The target is a calponin-homology (CH) domain-containing protein from Rhabditida.

Target sequence: MAARTNMFKQMDRVNSSTSPRLMNPNSIKDALLRWVQSRIQGYPNVNVTNFSSSWADGMAFCALIHRFAPDAFDFNKLDAKNRRQNFELAFRVAEEHGICPLLEVDDMILMGDRPDWKCVFTYVQCFYKQFRDHP

Starting minibinder: MTFREAYEIIKSVALNEDHFIELVTFLFDHGWRFARGREASPEFEAEFKARLEAALEAERRARQ

In silico complex, binder last:
Amino acid sequence: MAARTNMFKQMDRVNSSTSPRLMNPNSIKDALLRWVQSRIQGYPNVNVTNFSSSWADGMAFCALIHRFAPDAFDFNKLDAKNRRQNFELAFRVAEEHGICPLLEVDDMILMGDRPDWKCVFTYVQCFYKQFRDHP
Amino acid sequence: MTFREAYEIIKSVALNEDHFIELVTFLFDHGWRFARGREASPEFEAEFKARLEAALEAERRARQ
């Protein structure tokens, strides 16, 4: 039987033995980051190490949504320099696959090279919730 | 209340990064599915409002 990996349930179990308070917040952030890294393993020139600068050119969003919708576009035709185009593609395909359009292209462009990690973290949690049971 | 509205409220009331993560994780842990802008159930909305009110009260006390 394949172990059902629920990031939030795993976090709850890890913390349940110490205190009535739930998870250490930083362990939640780290677990989501590891989930992303695991899902986009093998995508060229994409190296996600945080919820800010790693997402600034849109390639990480494209890799993440492509992992769950591989027929939606050809990842190998993308160029990191085309930031607006990358965001437009990723967010459109994500919405078509049930991801709440919480984050907008203009927001990412405005934030530049160091987008607000809270916006990115929350939007990436939407991917996890949508795709947590995906093979 | 929509997920986007809840997110903006969390962003405005969080005391620090750890508090933000706690509040956002609460939103997700209580079964809010984000397909196509679905609004929260009345039961979840009431609990969410109560948690926000508690967070705002804790913030006021921490600033005294």
């Amino acid at each position: 039987m394949a172990a059902r990996t629920n990031m939030f349930k795993q976090m709850d179990r890890v913390n349940s033995s110490t205190s009535p308070r739930l998870m250490n917040p930083n362990s939640i952030k780290d677990a989501l980051l590891r989930w992303v890294q695991s899902r986009i393993q093998g995508y060229p020139n994409v190296n996600v190490t945080n919820f800010s600068s790693s997402w600034a050119d849109g390639m990480a969003f494209c890799a993440l949504i492509h992992r769950f919708a591989p027929d939606a576009f050809d990842f190998n035709k993308l160029d990191a320099k085309n930031r607006r185009q990358n965001f437009e593609l990723a967010f459109r395909v994500a919405e078509e696959h049930g991801i709440c359009p919480l984050l907008e292209v203009d927001d990412m462009i405005l934030m530049g090279d160091r987008p607000d990690w809270k916006c990115v973290f929350t939007y990436v949690q939407c991917f996890y919730k949508q795709f947590r049971d995906h093979p | 209340m929509t997920f986007r509205e809840a997110y903006e409220i969390i962003k405005s009331v969080a005391l620090n990064e750890d508090h933000f993560i706690e509040l956002v994780t609460f939103l997700f842990d209580h079964g809010w599915r984000f397909a196509r802008g679905r609004e929260a159930s009345p039961e979840f909305e009431a609990e969410f409002k109560a948690r926000l009110e508690a967070a705002l009260e804790a913030e006021r006390r921490a600033r005294q």

All structures and binding outcomes here are computed predictions, not laboratory measurements.

## Step 1

Q: Is the predicted effect of the binder changes R33K/F34N on affinity enhancing, neutral or detrimental?

A: Strongly detrimental. In the binder's loop, R33 starts near the like-charged target R132, and F34 grazes target C100. The variant cannot be placed reliably, so contacts do not explain the loss. The starting design stays.

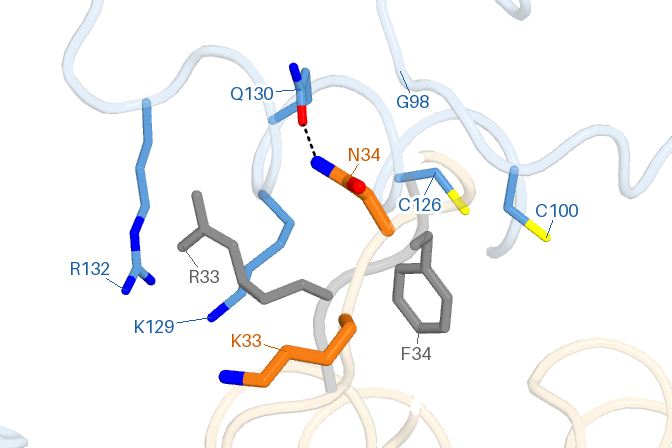
R33K/F34N near target C100 and R132, with old side chains gray, new ones orange and target residues blue. These views use one predicted model apiece and draw its polar contacts as dashes; the description keeps to bonds found in a majority of the models.

## Step 2

Q: Following R4K/E17D, how does predicted binding compare with the starting design's?

A: It is weaker, with no dependable pose. Binder R4, in helix 1, forms a salt bridge with target E104, and binder E17, in helix 2, lies against target W117. Both replacements keep their charge but may lack reach.

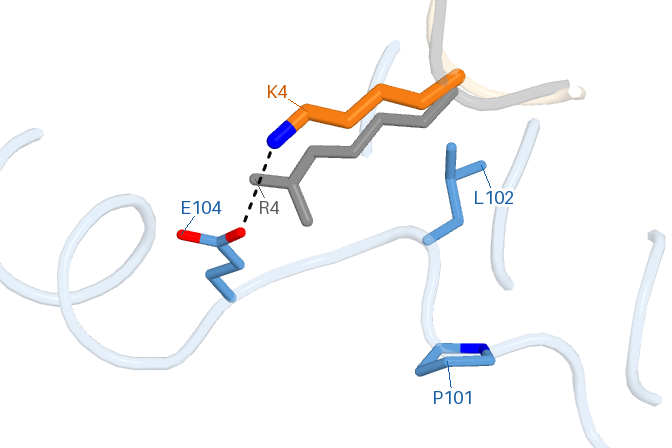
R4K beside target L102 and E104.

## Step 3

Q: Does K11F/F20K leave predicted binding unchanged?

A: No, it drops sharply, and the pose becomes uncertain. Binder K11 only brushes target C119, but binder F20, in helix 2, nestles against target W117, K118 and F121. A lysine there may be repelled by target K118.

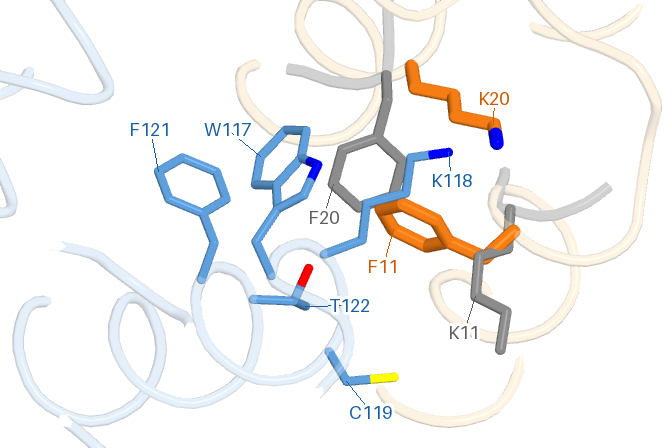
K11F/F20K overlaid on the earlier pose, near target W117, K118 and C119.

## Step 4

Q: Is F3W/D29N expected to be enhancing, neutral or detrimental?

A: Detrimental, with no trustworthy pose. Binder F3, in helix 1, rests on target L102, T122 and C126, where tryptophan may be too bulky. D29N also removes a negative charge near target K129.

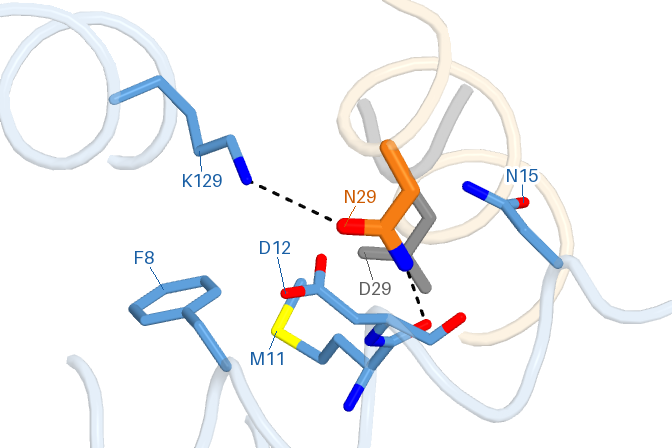
D29N near target M11 and K129.

## Step 5

Q: After F28T/F34G, how does modelled binding compare with the starting design's?

A: It is stronger, and both changes are carried forward. In helix 2, binder F28 covers target T122, Q125, C126 and K129. The smaller threonine still touches target Q125 and K129 and hydrogen-bonds to the former, which may suit this polar patch. Binder position 34 stays marginal, moving from target C100 to G98. Neither change is tested alone.

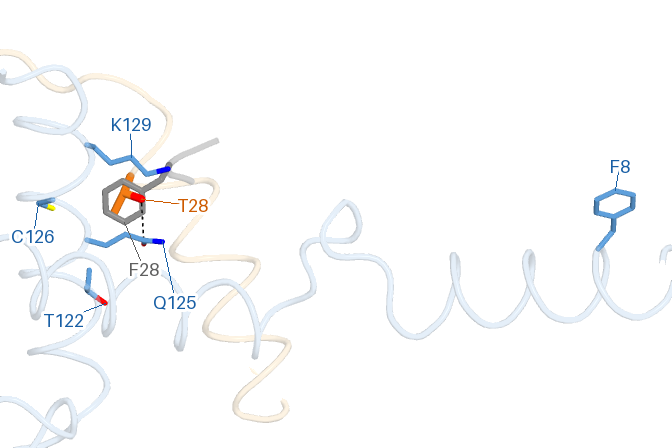
F28T beside target Q125, C126 and K129.

## Step 6

Q: Does D18E/T28F leave computed affinity unchanged?

A: No, it falls steeply, leaving no credible pose. Restoring phenylalanine removes the hydroxyl that bonds to target Q125, though lengthening binder D18 against target P25 may also hurt.

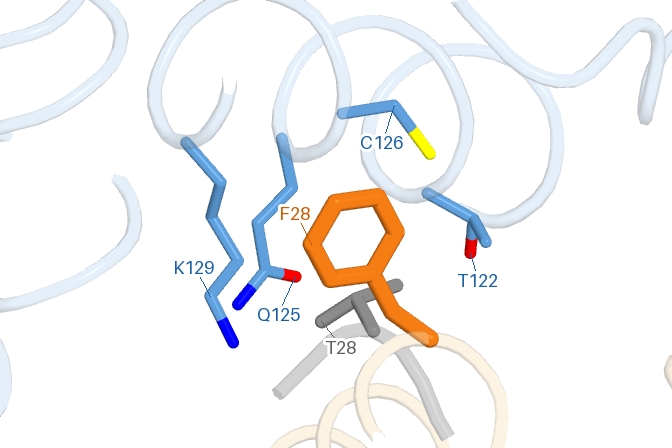
T28F near target Q125 and K129.

## Step 7

Q: Is the modelled effect of E17N/F20Q enhancing, neutral or detrimental?

A: Highly detrimental, and the binder's placement is unresolved. Both original residues lean on target W117, and binder F20 also meets target K118. The amides give up a charge and a ring that may help hold this patch.

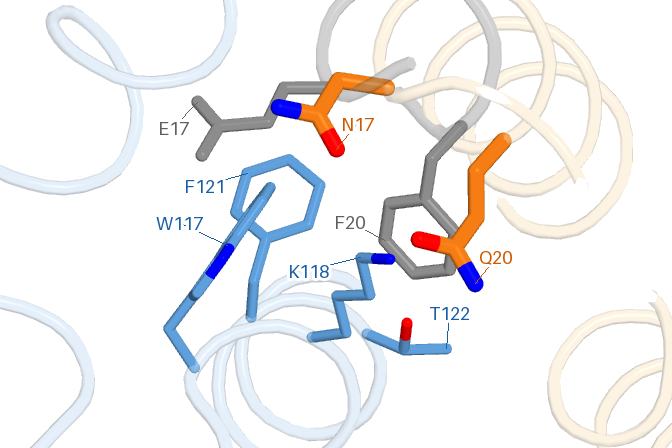
E17N/F20Q overlaid on the earlier pose, by target W117 and K118.

## Step 8

Q: Following R4Y/D18T, how does the binder compare with the best design so far?

A: It is predicted to bind far worse. Binder R4 bonds to target E104 and the L102 backbone, whereas tyrosine merely skims target L102. Binder T18 keeps contact with target P25. The pose shifts and binder K11 loses its salt bridge to target D116, so lost charge pairing is a plausible cause.

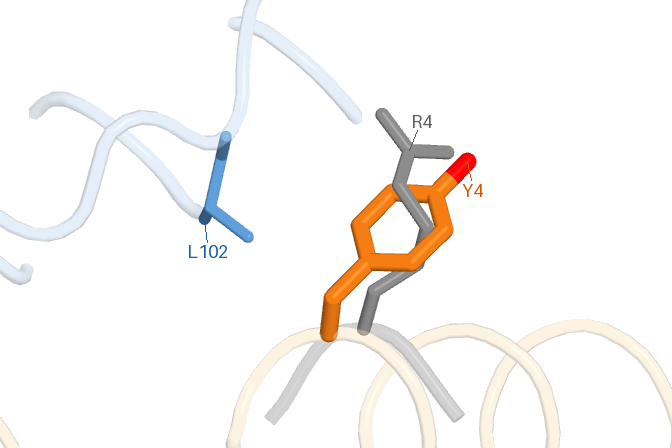
R4Y beside target L102, with the old binder overlaid on the new pose.

## Step 9

Q: Does V24L/T28Y leave predicted binding unchanged?

A: No, it declines greatly, without a reliable pose. Binder V24 fits against target F121 and T122, and binder T28 bonds to target Q125. Larger side chains probably crowd this face of helix 2.

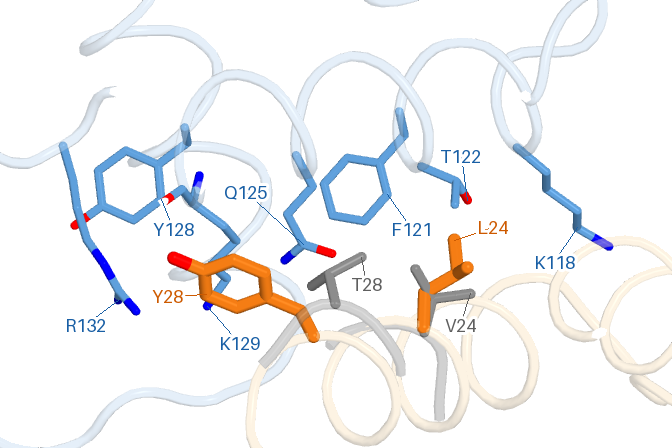
V24L/T28Y overlaid on the earlier pose, near target F121, T122 and Q125.

## Step 10

Q: Is E17D/T28V predicted to be enhancing, neutral or detrimental?

A: Roughly neutral, so the step 5 design stays. Binder D17 still meets target W117 and adds a salt bridge to target K118. Valine loses the hydrogen bond to target Q125 but gains contact with target C126 and a backbone hydrogen bond with target K129. These effects may cancel.

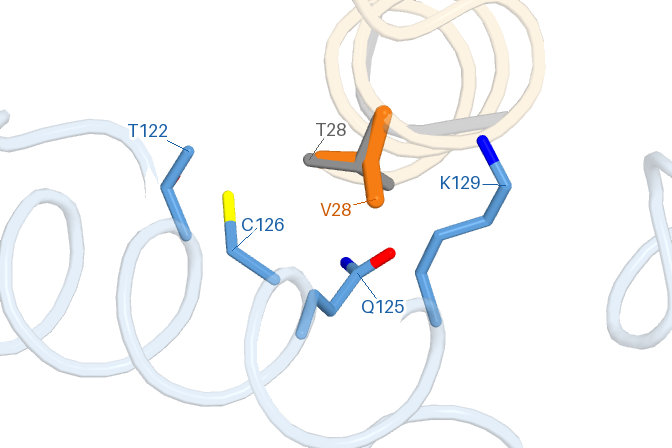
T28V beside target Q125, C126 and K129.

## Step 11

Q: After Y7W/F20S, how does modelled binding compare with that of the best design so far?

A: It is weaker. In a shifted pose, tryptophan loses binder Y7's contact with target L102 and its hydrogen bond to the target C119 backbone. Binder S20 still touches target W117 and K118, though presumably with less surface.

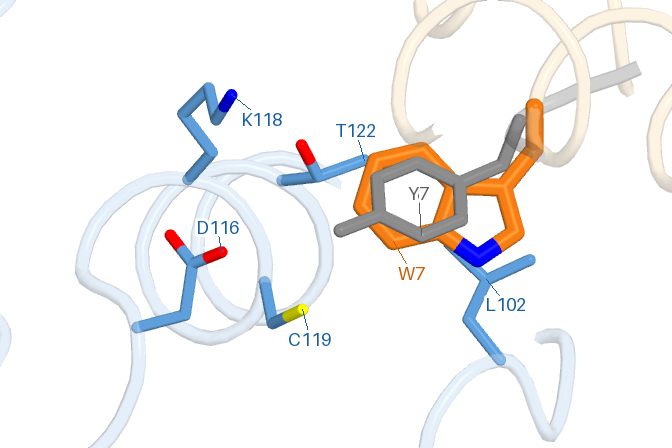
Y7W among target L102, C119 and T122.

## Step 12

Q: Does F20H/A35E leave computed binding unchanged?

A: No, it rises substantially, and both changes are kept. Histidine leaves target W117, stays against target K118, and hydrogen-bonds to that residue's backbone and to target T122. A ring with polar atoms seems to suit this site, although binder E35, a loop residue grazing target C100, may contribute. As the pose shifts, binder L15 gains a backbone hydrogen bond with target K118, binder E22 meets target P25, and binder F3 leaves target C100, L102 and C126.

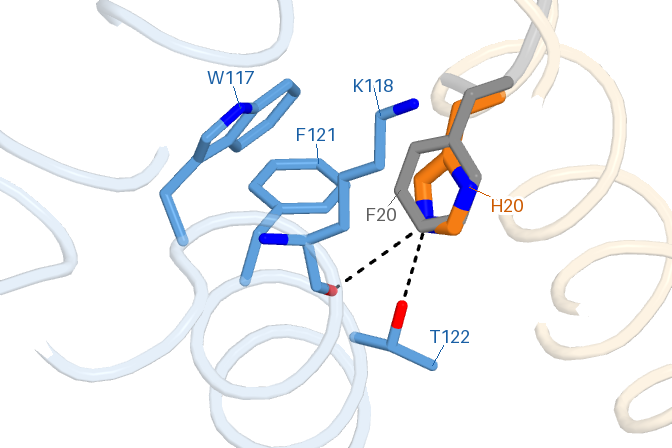
F20H among target W117, K118 and T122.

## Step 13

Q: Is the expected effect of D29E/W32Y enhancing, neutral or detrimental?

A: Severely detrimental. Glutamate loses binder D29's salt bridge to target K129. In the loop, binder W32 rests on target L102, while tyrosine finds no lasting contact. The pose shifts, suggesting that size matters even when the chemistry is similar.

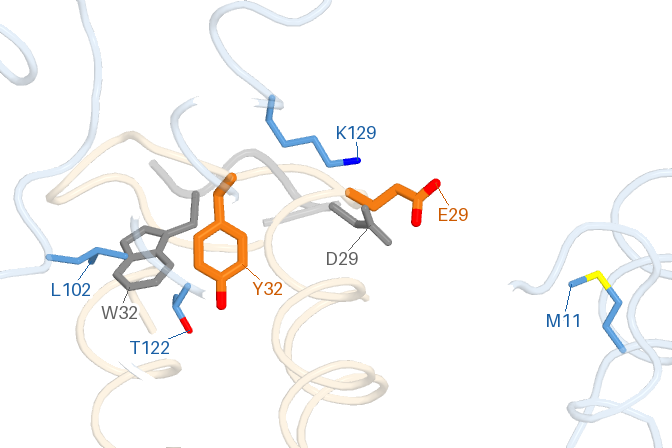
D29E/W32Y near target L102 and K129.

## Step 14

Q: Following R4K/H20F, how does the binder compare with the best design so far?

A: It is predicted to bind much worse, although binder K4 gains a salt bridge to target E104. Phenylalanine regains target W117 but cannot make histidine's hydrogen bonds to target K118 and T122, which may have held the previous pose.

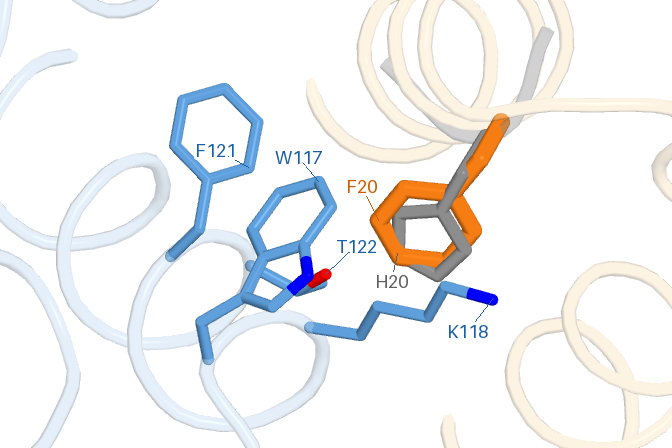
H20F beside target W117, K118 and T122.

## Step 15

Q: Does Y7F/E35A leave modelled affinity unchanged?

A: No, it drops markedly. Binder F7 keeps target L102 and T122 and adds C119, while alanine forfeits only a faint touch on target C100. These contacts explain little. The cost may lie in the shifted pose, which parts binder W32 from target L102 and binder R33 from target C100 and C126.

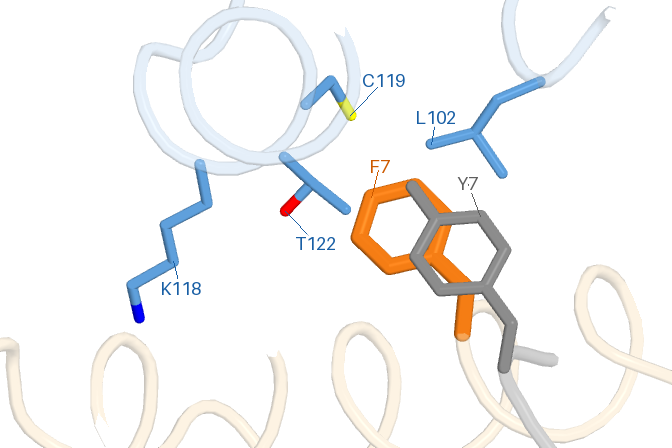
Y7F near target L102, C119 and T122.

## Step 16

Q: Is E22R/R36K computed to be enhancing, neutral or detrimental?

A: Very detrimental. Binder E22 sits against target P25, and binder loop residue R36 hardly reaches target E104. The charge reversal is a suspect, but without a convincing pose the cause is unclear.

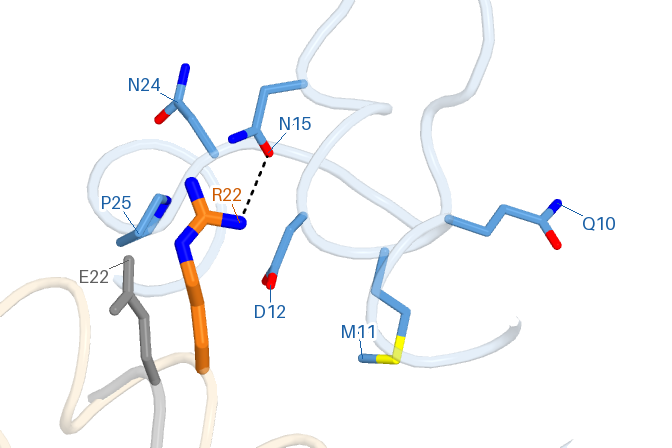
E22R near target N24 and P25.

## Step 17

Q: After Y7F/V24T, how does predicted binding compare with that of the best design so far?

A: It is far weaker. Binder F7 again adds target C119, and binder W32 again leaves target L102. Binder T24 trades contact with target F121 for a hydrogen bond to target Q125, while binder T28 loses its own. A nonpolar side chain may fit position 24 better.

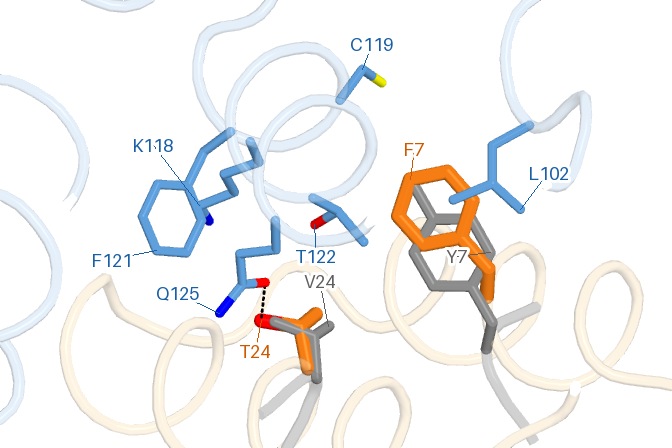
Y7F/V24T near target C119, F121 and Q125.

## Step 18

Q: Does R4K/E17D, now made on the step 12 design, leave predicted binding unchanged?

A: No, it falls heavily. Binder D17 switches its salt bridge from target K29 to K118, and binder K4 slips off target L102, only brushing P101 and E104. The shifted pose also costs binder W32 and R33 contacts. E17D belongs to a neutral pair in step 10, which tentatively implicates R4K.

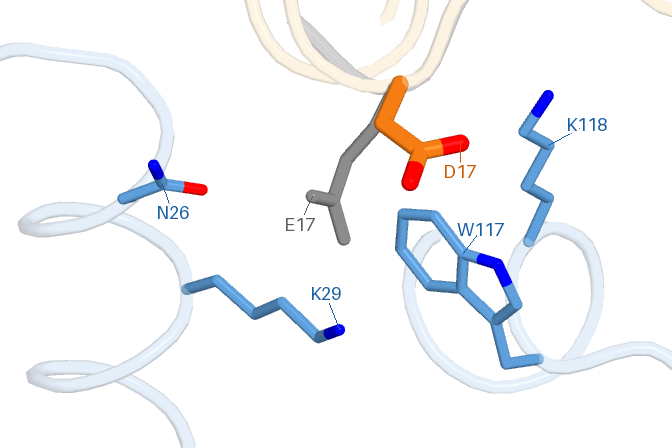
E17D among target K29, W117 and K118.

## Step 19

Q: Is the predicted effect of Y7F/D29E enhancing, neutral or detrimental?

A: Strongly detrimental, even though binder F7 adds target C119 and binder E29 pairs with both target K129 and R132. The pose shifts, binder R4 and W32 leave target L102, and binder R33 loses its backbone bond to target C100. These losses probably outweigh the gains.

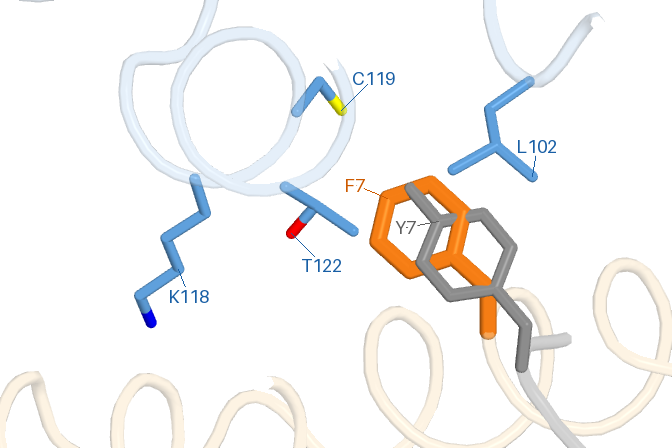
Y7F beside target L102, K118 and C119.

## What the predictions favor

The best design overall comes from step 12. It carries F20H/F28T/F34G/A35E and is predicted to bind far better than the start, with a confidently modelled interface.

Final sequence: MTFREAYEIIKSVALNEDHHIELVTFLTDHGWRGERGREASPEFEAEFKARLEAALEAERRARQ

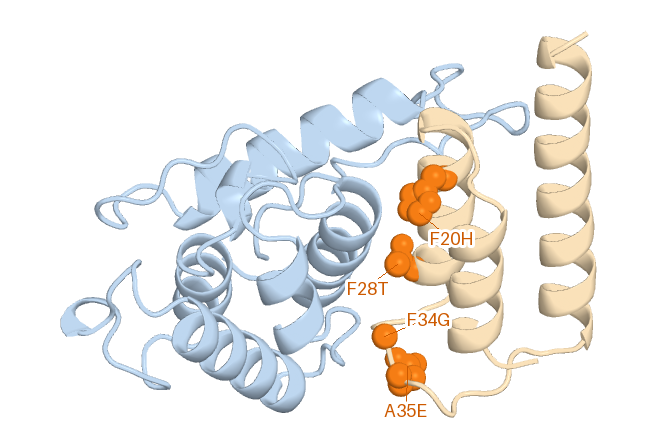
The final complex, with the target pale blue, the binder pale orange and side chains that differ from the start as orange spheres.

Because the changes come in pairs, preferences at single positions are inferences. Along binder helix 2, the predictions favor a hydrogen-bonding ring, H20, at target K118 and T122, and a small residue such as T28 at target Q125. Nonpolar binder I21 and V24 cover target F121, flanked by acidic binder E17 and D29, which pair with target K29 and K129. Elsewhere, the predictions favor keeping binder R4, Y7 and W32 around target L102, and the binder R33 backbone bonded to target C100.

They disfavor bulk at binder positions 24 and 28, and lysine, glutamine or serine at 20. Even the conservative R4K, Y7F and D29E appear only in losing pairs, and added contacts do not seem to compensate when the binder's loop loses its hold on the target.